Reshaping a minibinder against a Panacea domain protein

The target is a bacterial antitoxin SocA-like Panacea domain-containing protein, and the sequence used here may be just one domain of it.

Target sequence: MLNERKVTQMAAYFLHKRGGRMSHLKLMKLLYLADRESLRLYGLSMSGDCMVSMPHGPVLSMTLNLMDGDVESLPGGWESFISAKENHELALKTELQADTLDELSKADTDVLETIWQQFGNLSRWQIRDYTHQHCPEWEDPHGSSKPIGFEKLFQALGRSSDEAKRLADHIGEQHHIDELFATL

The starting design is a minibinder of 68 residues: SNLEATNALLALGRVIAELLDKGFDRDSPEVRKALERVETLYRILMATPEVSIGTKARVQRVRDRVNS

Predicted complex (target, then binder):
Amino acid sequence: MLNERKVTQMAAYFLHKRGGRMSHLKLMKLLYLADRESLRLYGLSMSGDCMVSMPHGPVLSMTLNLMDGDVESLPGGWESFISAKENHELALKTELQADTLDELSKADTDVLETIWQQFGNLSRWQIRDYTHQHCPEWEDPHGSSKPIGFEKLFQALGRSSDEAKRLADHIGEQHHIDELFATL
Amino acid sequence: SNLEATNALLALGRVIAELLDKGFDRDSPEVRKALERVETLYRILMATPEVSIGTKARVQRVRDRVNS
């Protein structure tokens, strides 16, 4: 289940590194690749979002809705820190302080920095092309969208069929725990 | 259900062990969140008369282990 505070802080990290604003397409690809790397290393995403193949590459589903203003942001969440989309860009609304990023562990910031070092200087189109060519979990949806299952994603990350299924089941288990706590 | 809460607590115990094995410290947000959830489920299950003595003992062992 999406952790809106955490994905907001991930986005704020990248926006800060870019000087405060960035193309929404580029930001989405950086966020996707960060979750992908966390899944590769730890078997869990940072954001807890679902993943979808779109014509311009894979995206984080609920995060895309937040970027587009299609869902209501939680208090202290996305809209508290990230501007509405203007001229295809998103910007930080407020100055970052070291204590503002309390959802990001050291392991998280190491992943974000790794992704920034590899992709931060690429154009939005270069990153999109990378995801088309090097993310086998992405399927061309031919003008539509297609969910990316975690089992397929773990196989694309190099896990055997049995390991991919076990890891995907663990993700599903965490989603059920989140749902349980939402009803408590 | 009490079964869902029990299974969730047991799963969180495994998650905590895995995170610590991978180098997360106990102060990390991920470990703190999981520990808080274990404690919440523990209090609920221990306060529930319908939960068997055996189940209460199982969840207590996991809760004690993750806090050691």

The site centers on a helix near the target's C-terminus, where nonpolar Ile177, Leu180 and Phe181 sit among acidic Glu173 and Asp178, with Leu184 just beyond. It extends to the target's Tyr42, Lys6 and the stretch from Asp102 to Asp108. The binder covers it with two helices and the loop between them.

Every structure and binding effect here is a computed prediction, not a measurement. Each variant carries one or more replacements in the binder and is compared with the template, the best design up to that point.

Here's my read on A5Y: probably a gain in affinity. Ala5, in the binder's first helix, only grazes the target's Leu180, whereas tyrosine packs against both Leu180 and Leu184. The broad ring likely covers nonpolar surface that a methyl group cannot reach. This variant becomes the template.

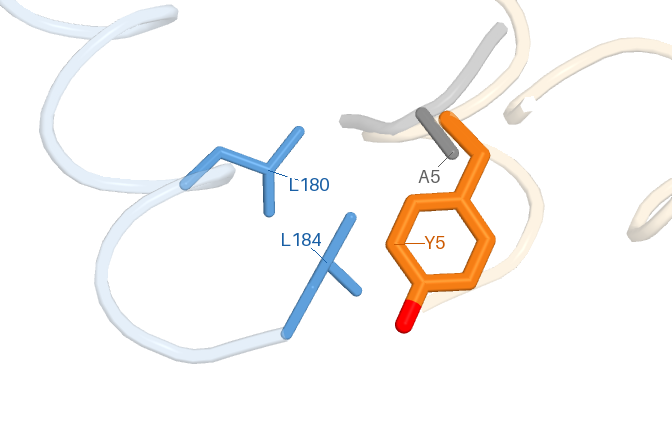
A5Y beside the target's Leu180 and Leu184, with the old side chain in gray, the new one in orange and target residues in blue. In every panel, a dashed line is a polar contact in that particular model; the discussion ignores those that don't recur across predictions.

For P29D, the predicted verdict is destabilizing for binding. Pro29, in the binder's second helix, rests on the target's Glu103, Leu104 and Ser105, while aspartate merely brushes Asp102. Elsewhere, the binder's Arg37 gains contact with the target's Ile177, and its Ala11 loses contact with Glu173. An acid seems a poor substitute for a snug ring on this already acidic loop, and Pro29 stays.

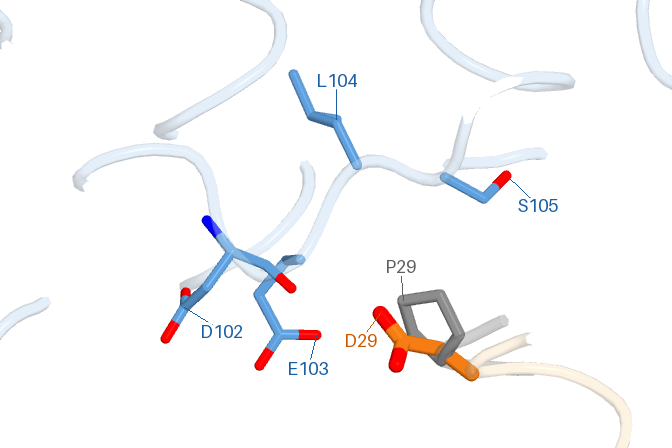
P29D and the target's loop from Asp102 to Ser105.

In silico, A8G/F24Y should lower affinity sharply. In the template, the binder's Ala8 touches the target's Ile177 from the first helix, and Phe24, in the connecting loop, lies against the target's Tyr42 and Ala107. The variant has no reliable bound structure. Glycine can loosen a helix and an added hydroxyl can crowd a tight site, but this pair alone cannot tell us which matters. Both are dropped.

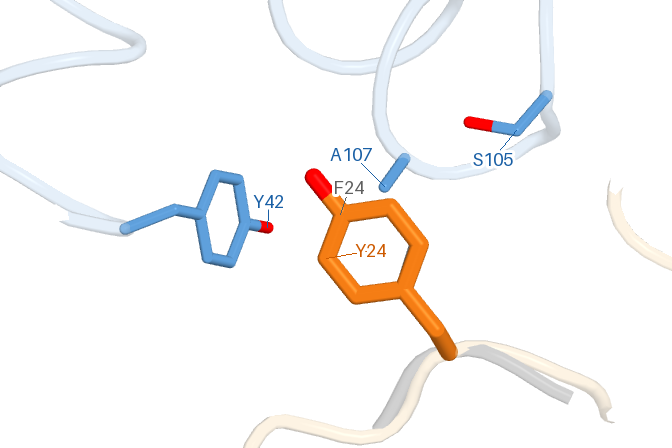
F24Y, laid onto the template's pose, with the target's Tyr42, Ser105 and Ala107.

If L12V is made, binding is likely to be poorer. Both leucine and valine at this first-helix position pack against the target's Ile177, so no partner is lost. Valine is shorter and less comfortable in a helix, which may make for a looser fit. The template keeps Leu12.

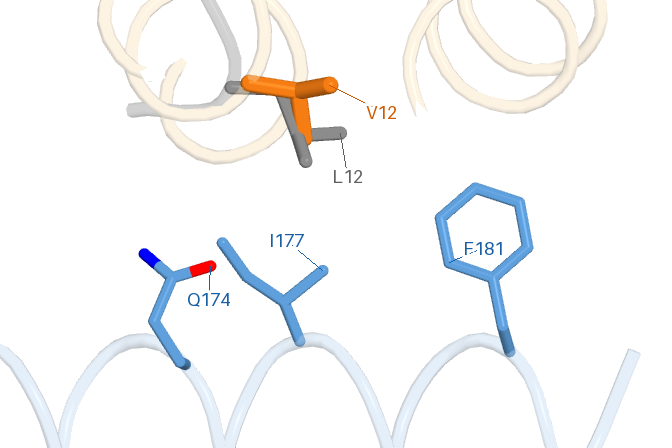
L12V near the target's Gln174, Ile177 and Phe181.

The predicted affinity with R37P trails the template's by a wide margin. Arg37, in the binder's second helix, forms a salt bridge with the target's Asp178 and lies against Phe181. With proline, no convincing complex emerges. Proline removes the charge and may also disrupt the helix, so the cause is open. Arg37 stays.

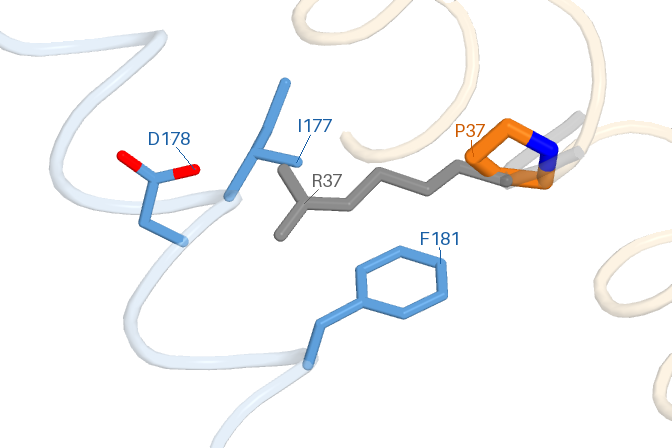
R37P, laid onto the template's pose, with the target's Ile177, Asp178 and Phe181.

My read on K22T is probably a large loss in affinity. Lys22, late in the binder's first helix, packs on the target's Tyr42, and so does threonine. The contacts therefore don't explain so large a drop, though lysine's long chain may cover the ring better. The replacement is discarded.

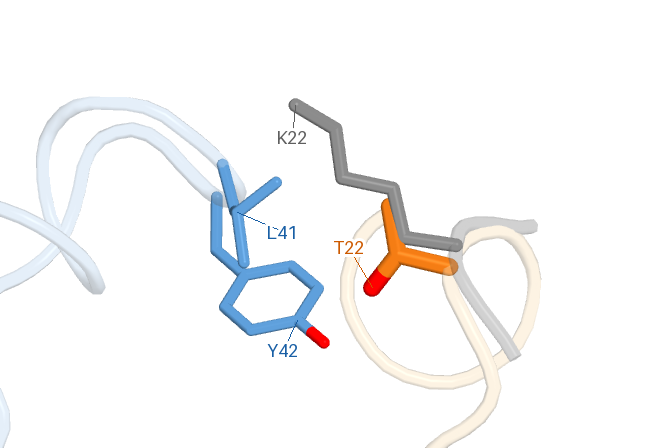
K22T next to the target's Leu41 and Tyr42.

R37I comes out as strongly destabilizing for modelled binding. Isoleucine could in principle pack on the target's Phe181 and is easier on a helix than proline, yet again there is no trustworthy bound structure. Both replacements give up arginine's reach and its salt bridge to the target's Asp178, which suggests that these are what the position needs. Arg37 remains.

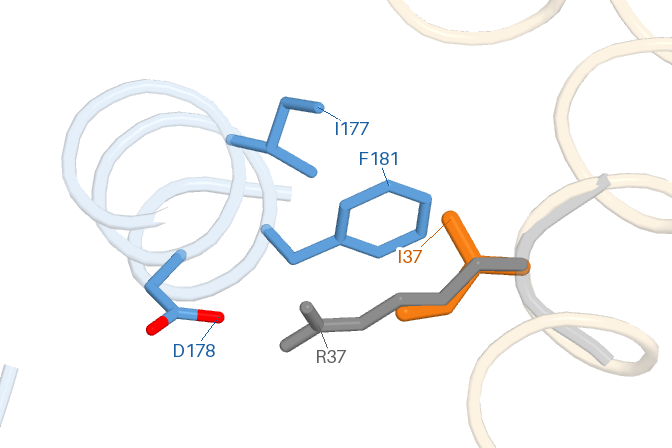
R37I, laid onto the template's pose, with the target's Ile177, Asp178 and Phe181.

In silico, V15H/E30D should raise affinity. In the binder's first helix, Val15 skims the target's His170 and Gln174, while histidine packs on both, reaches Leu44 and hydrogen bonds to His170. In the second helix, Asp30 keeps Glu30's salt bridge to the target's Lys6, loses its hydrogen bond to Ser105 and remains near the like-charged Asp108. The histidine looks like the obvious contributor, but a double replacement cannot establish that. Both enter the template.

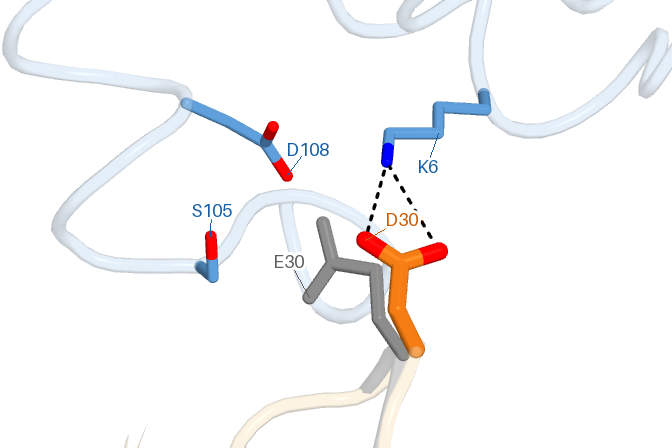
E30D among the target's Lys6, Ser105 and Asp108.

With E4D, binding is likely to be comparable. Either acid, near the start of the binder's first helix, makes only glancing contact with the target's Leu180, so shortening it presumably changes little. The template keeps Glu4.

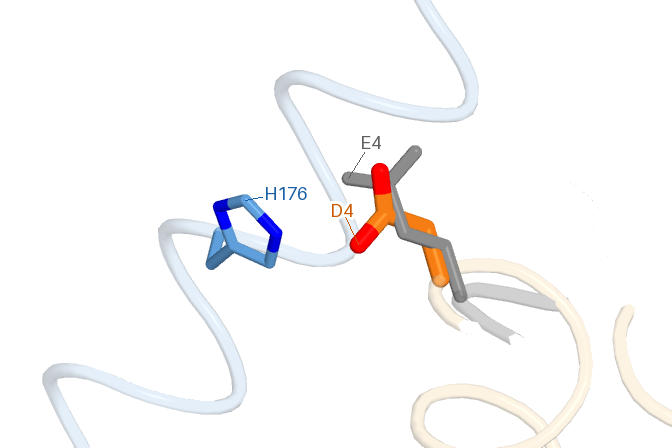
E4D near the target's His176.

The affinity expected from L41V falls short of the template's. The binder's Leu41, in the second helix, packs on the target's Phe181, and valine still does. As at position 12, the shorter, branched side chain may fill the space less well or suit the helix less. Leucine is retained.

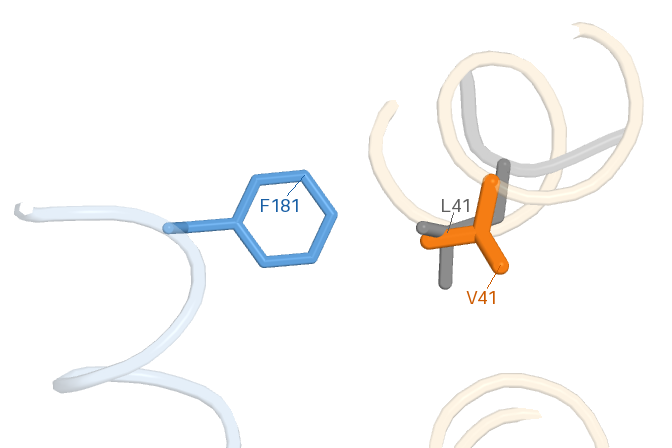
L41V against the target's Phe181.

Here's my read on H15V: probably no real difference. Restoring valine gives up the hydrogen bond and the packing on the target's Leu44 and Gln174. It still packs on His170, and the binder's Phe24 picks up the target's Ser105. Since this variant keeps Asp30 and holds its ground, E30D probably supplied much of the earlier gain, although its contacts don't show why. His15 stays in the template.

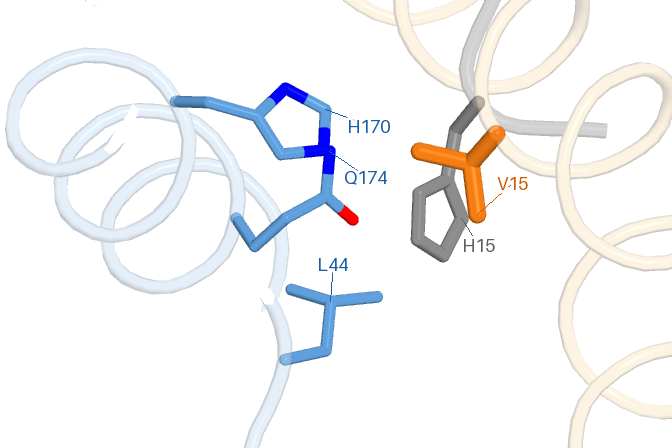
H15V with the target's Leu44, His170 and Gln174.

For A8G alone, the computed verdict is neutral for binding. In this template the binder's Ala8 only brushes the target's Ile177 and Leu180, and glycine still brushes Ile177. That points to F24Y as the likelier source of the large loss with A8G/F24Y, though the template has changed since and the two could have acted together. Ala8 is kept.

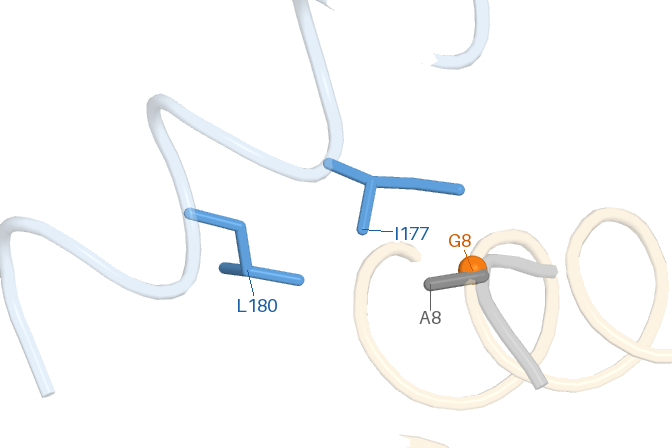
A8G beside the target's Ile177 and Leu180.

In silico, Y5F/A8K should weaken binding greatly. The template's Tyr5 packs on the target's Leu180 and Leu184, with Ala8 close to Ile177 and Leu180, but the variant cannot be placed on the target with confidence. A long, charged lysine may not fit that nonpolar surface. However, Y5F is never tested alone, so the missing hydroxyl could also matter. Neither is adopted.

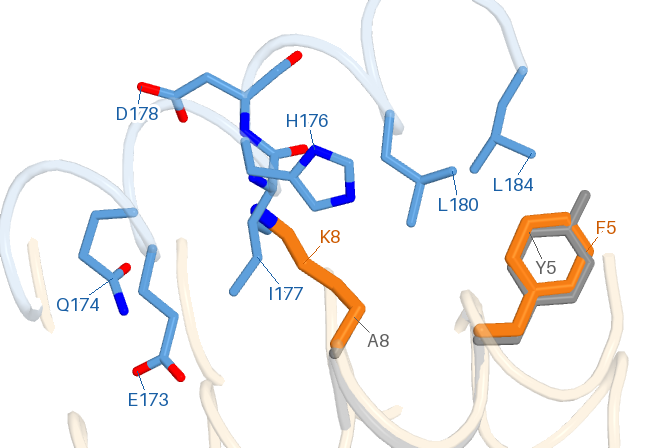
Y5F/A8K, laid onto the template's pose, with target residues including Ile177, Leu180 and Leu184.

If H15F is made, binding is likely to be about the same. Phenylalanine keeps the packing on the target's Leu44 and Gln174 but loses His170, hydrogen bond included. With valine, histidine and phenylalanine faring alike, binder position 15 appears tolerant and its hydrogen bond dispensable. The template is unchanged.

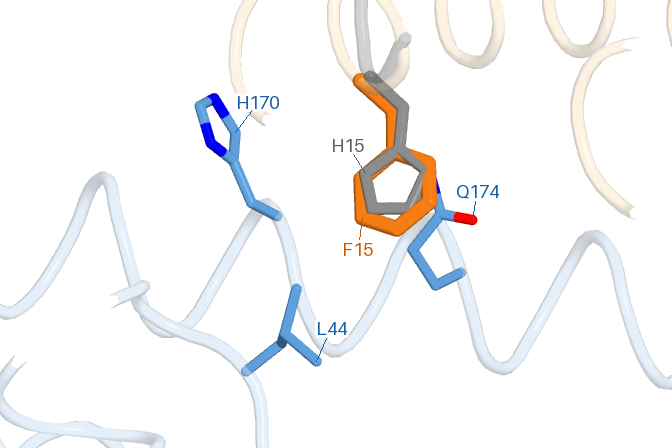
H15F with the target's Leu44, His170 and Gln174.

The predicted affinity conferred by E18M exceeds that of the template. Glu18, in the binder's first helix, hardly reaches the target's His170, whereas methionine settles against the target's Leu44. A flexible, nonpolar chain plausibly suits that leucine better than a carboxylate does. Met18 is carried forward.

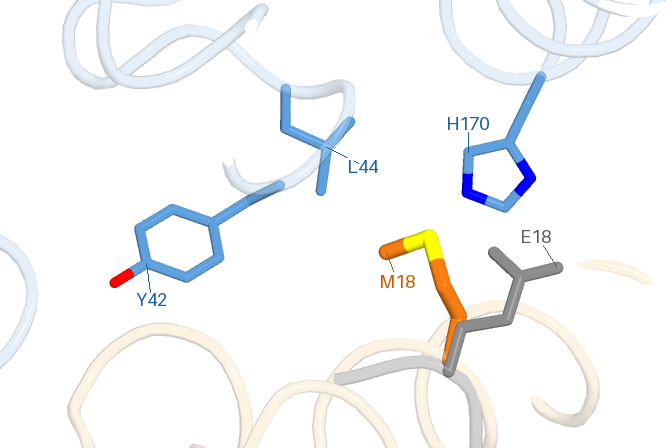
E18M near the target's Tyr42, Leu44 and His170.

That variant is the best design overall. It combines A5Y/V15H/E18M/E30D, has a confidently modelled interface and is predicted to bind far better than the starting design.

Final sequence: SNLEYTNALLALGRHIAMLLDKGFDRDSPDVRKALERVETLYRILMATPEVSIGTKARVQRVRDRVNS

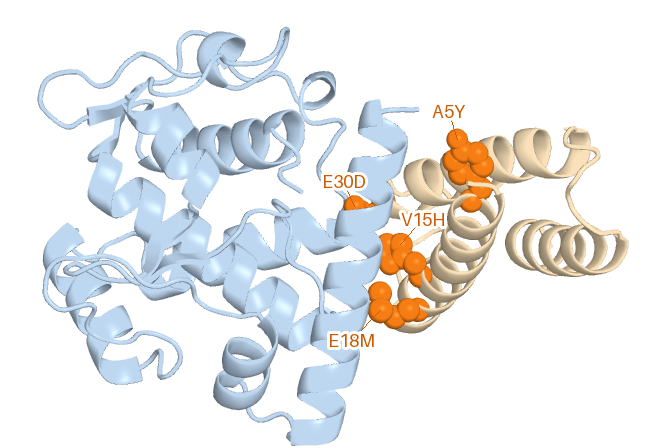
The final complex, with the target in pale blue, the binder in pale orange and side chains that differ from the start as orange spheres.

For this target, the predictions favor generous nonpolar cover. That means tyrosine at binder position 5 over the target's Leu180 and Leu184, methionine at 18 against Leu44, and leucines at 12 and 41 against Ile177 and Phe181. They also favor keeping the binder's Lys22 and Phe24 on the target's Tyr42, and Pro29 on the loop around Glu103.

Among charged residues, they favor arginine at binder position 37 facing the target's Asp178, and an acid at 30 facing Lys6, probably aspartate. The binder's Arg14 also pairs with the target's Glu173, but is never varied. Positions 4 and 15 allow some freedom, and position 8 accepts alanine or glycine.

The predictions argue against replacing Arg37 with proline or isoleucine, shortening Lys22 to threonine, trimming either leucine to valine, or putting an acid at 29. Tyrosine at 24 and lysine at 8 also look risky, though each is seen only alongside another replacement.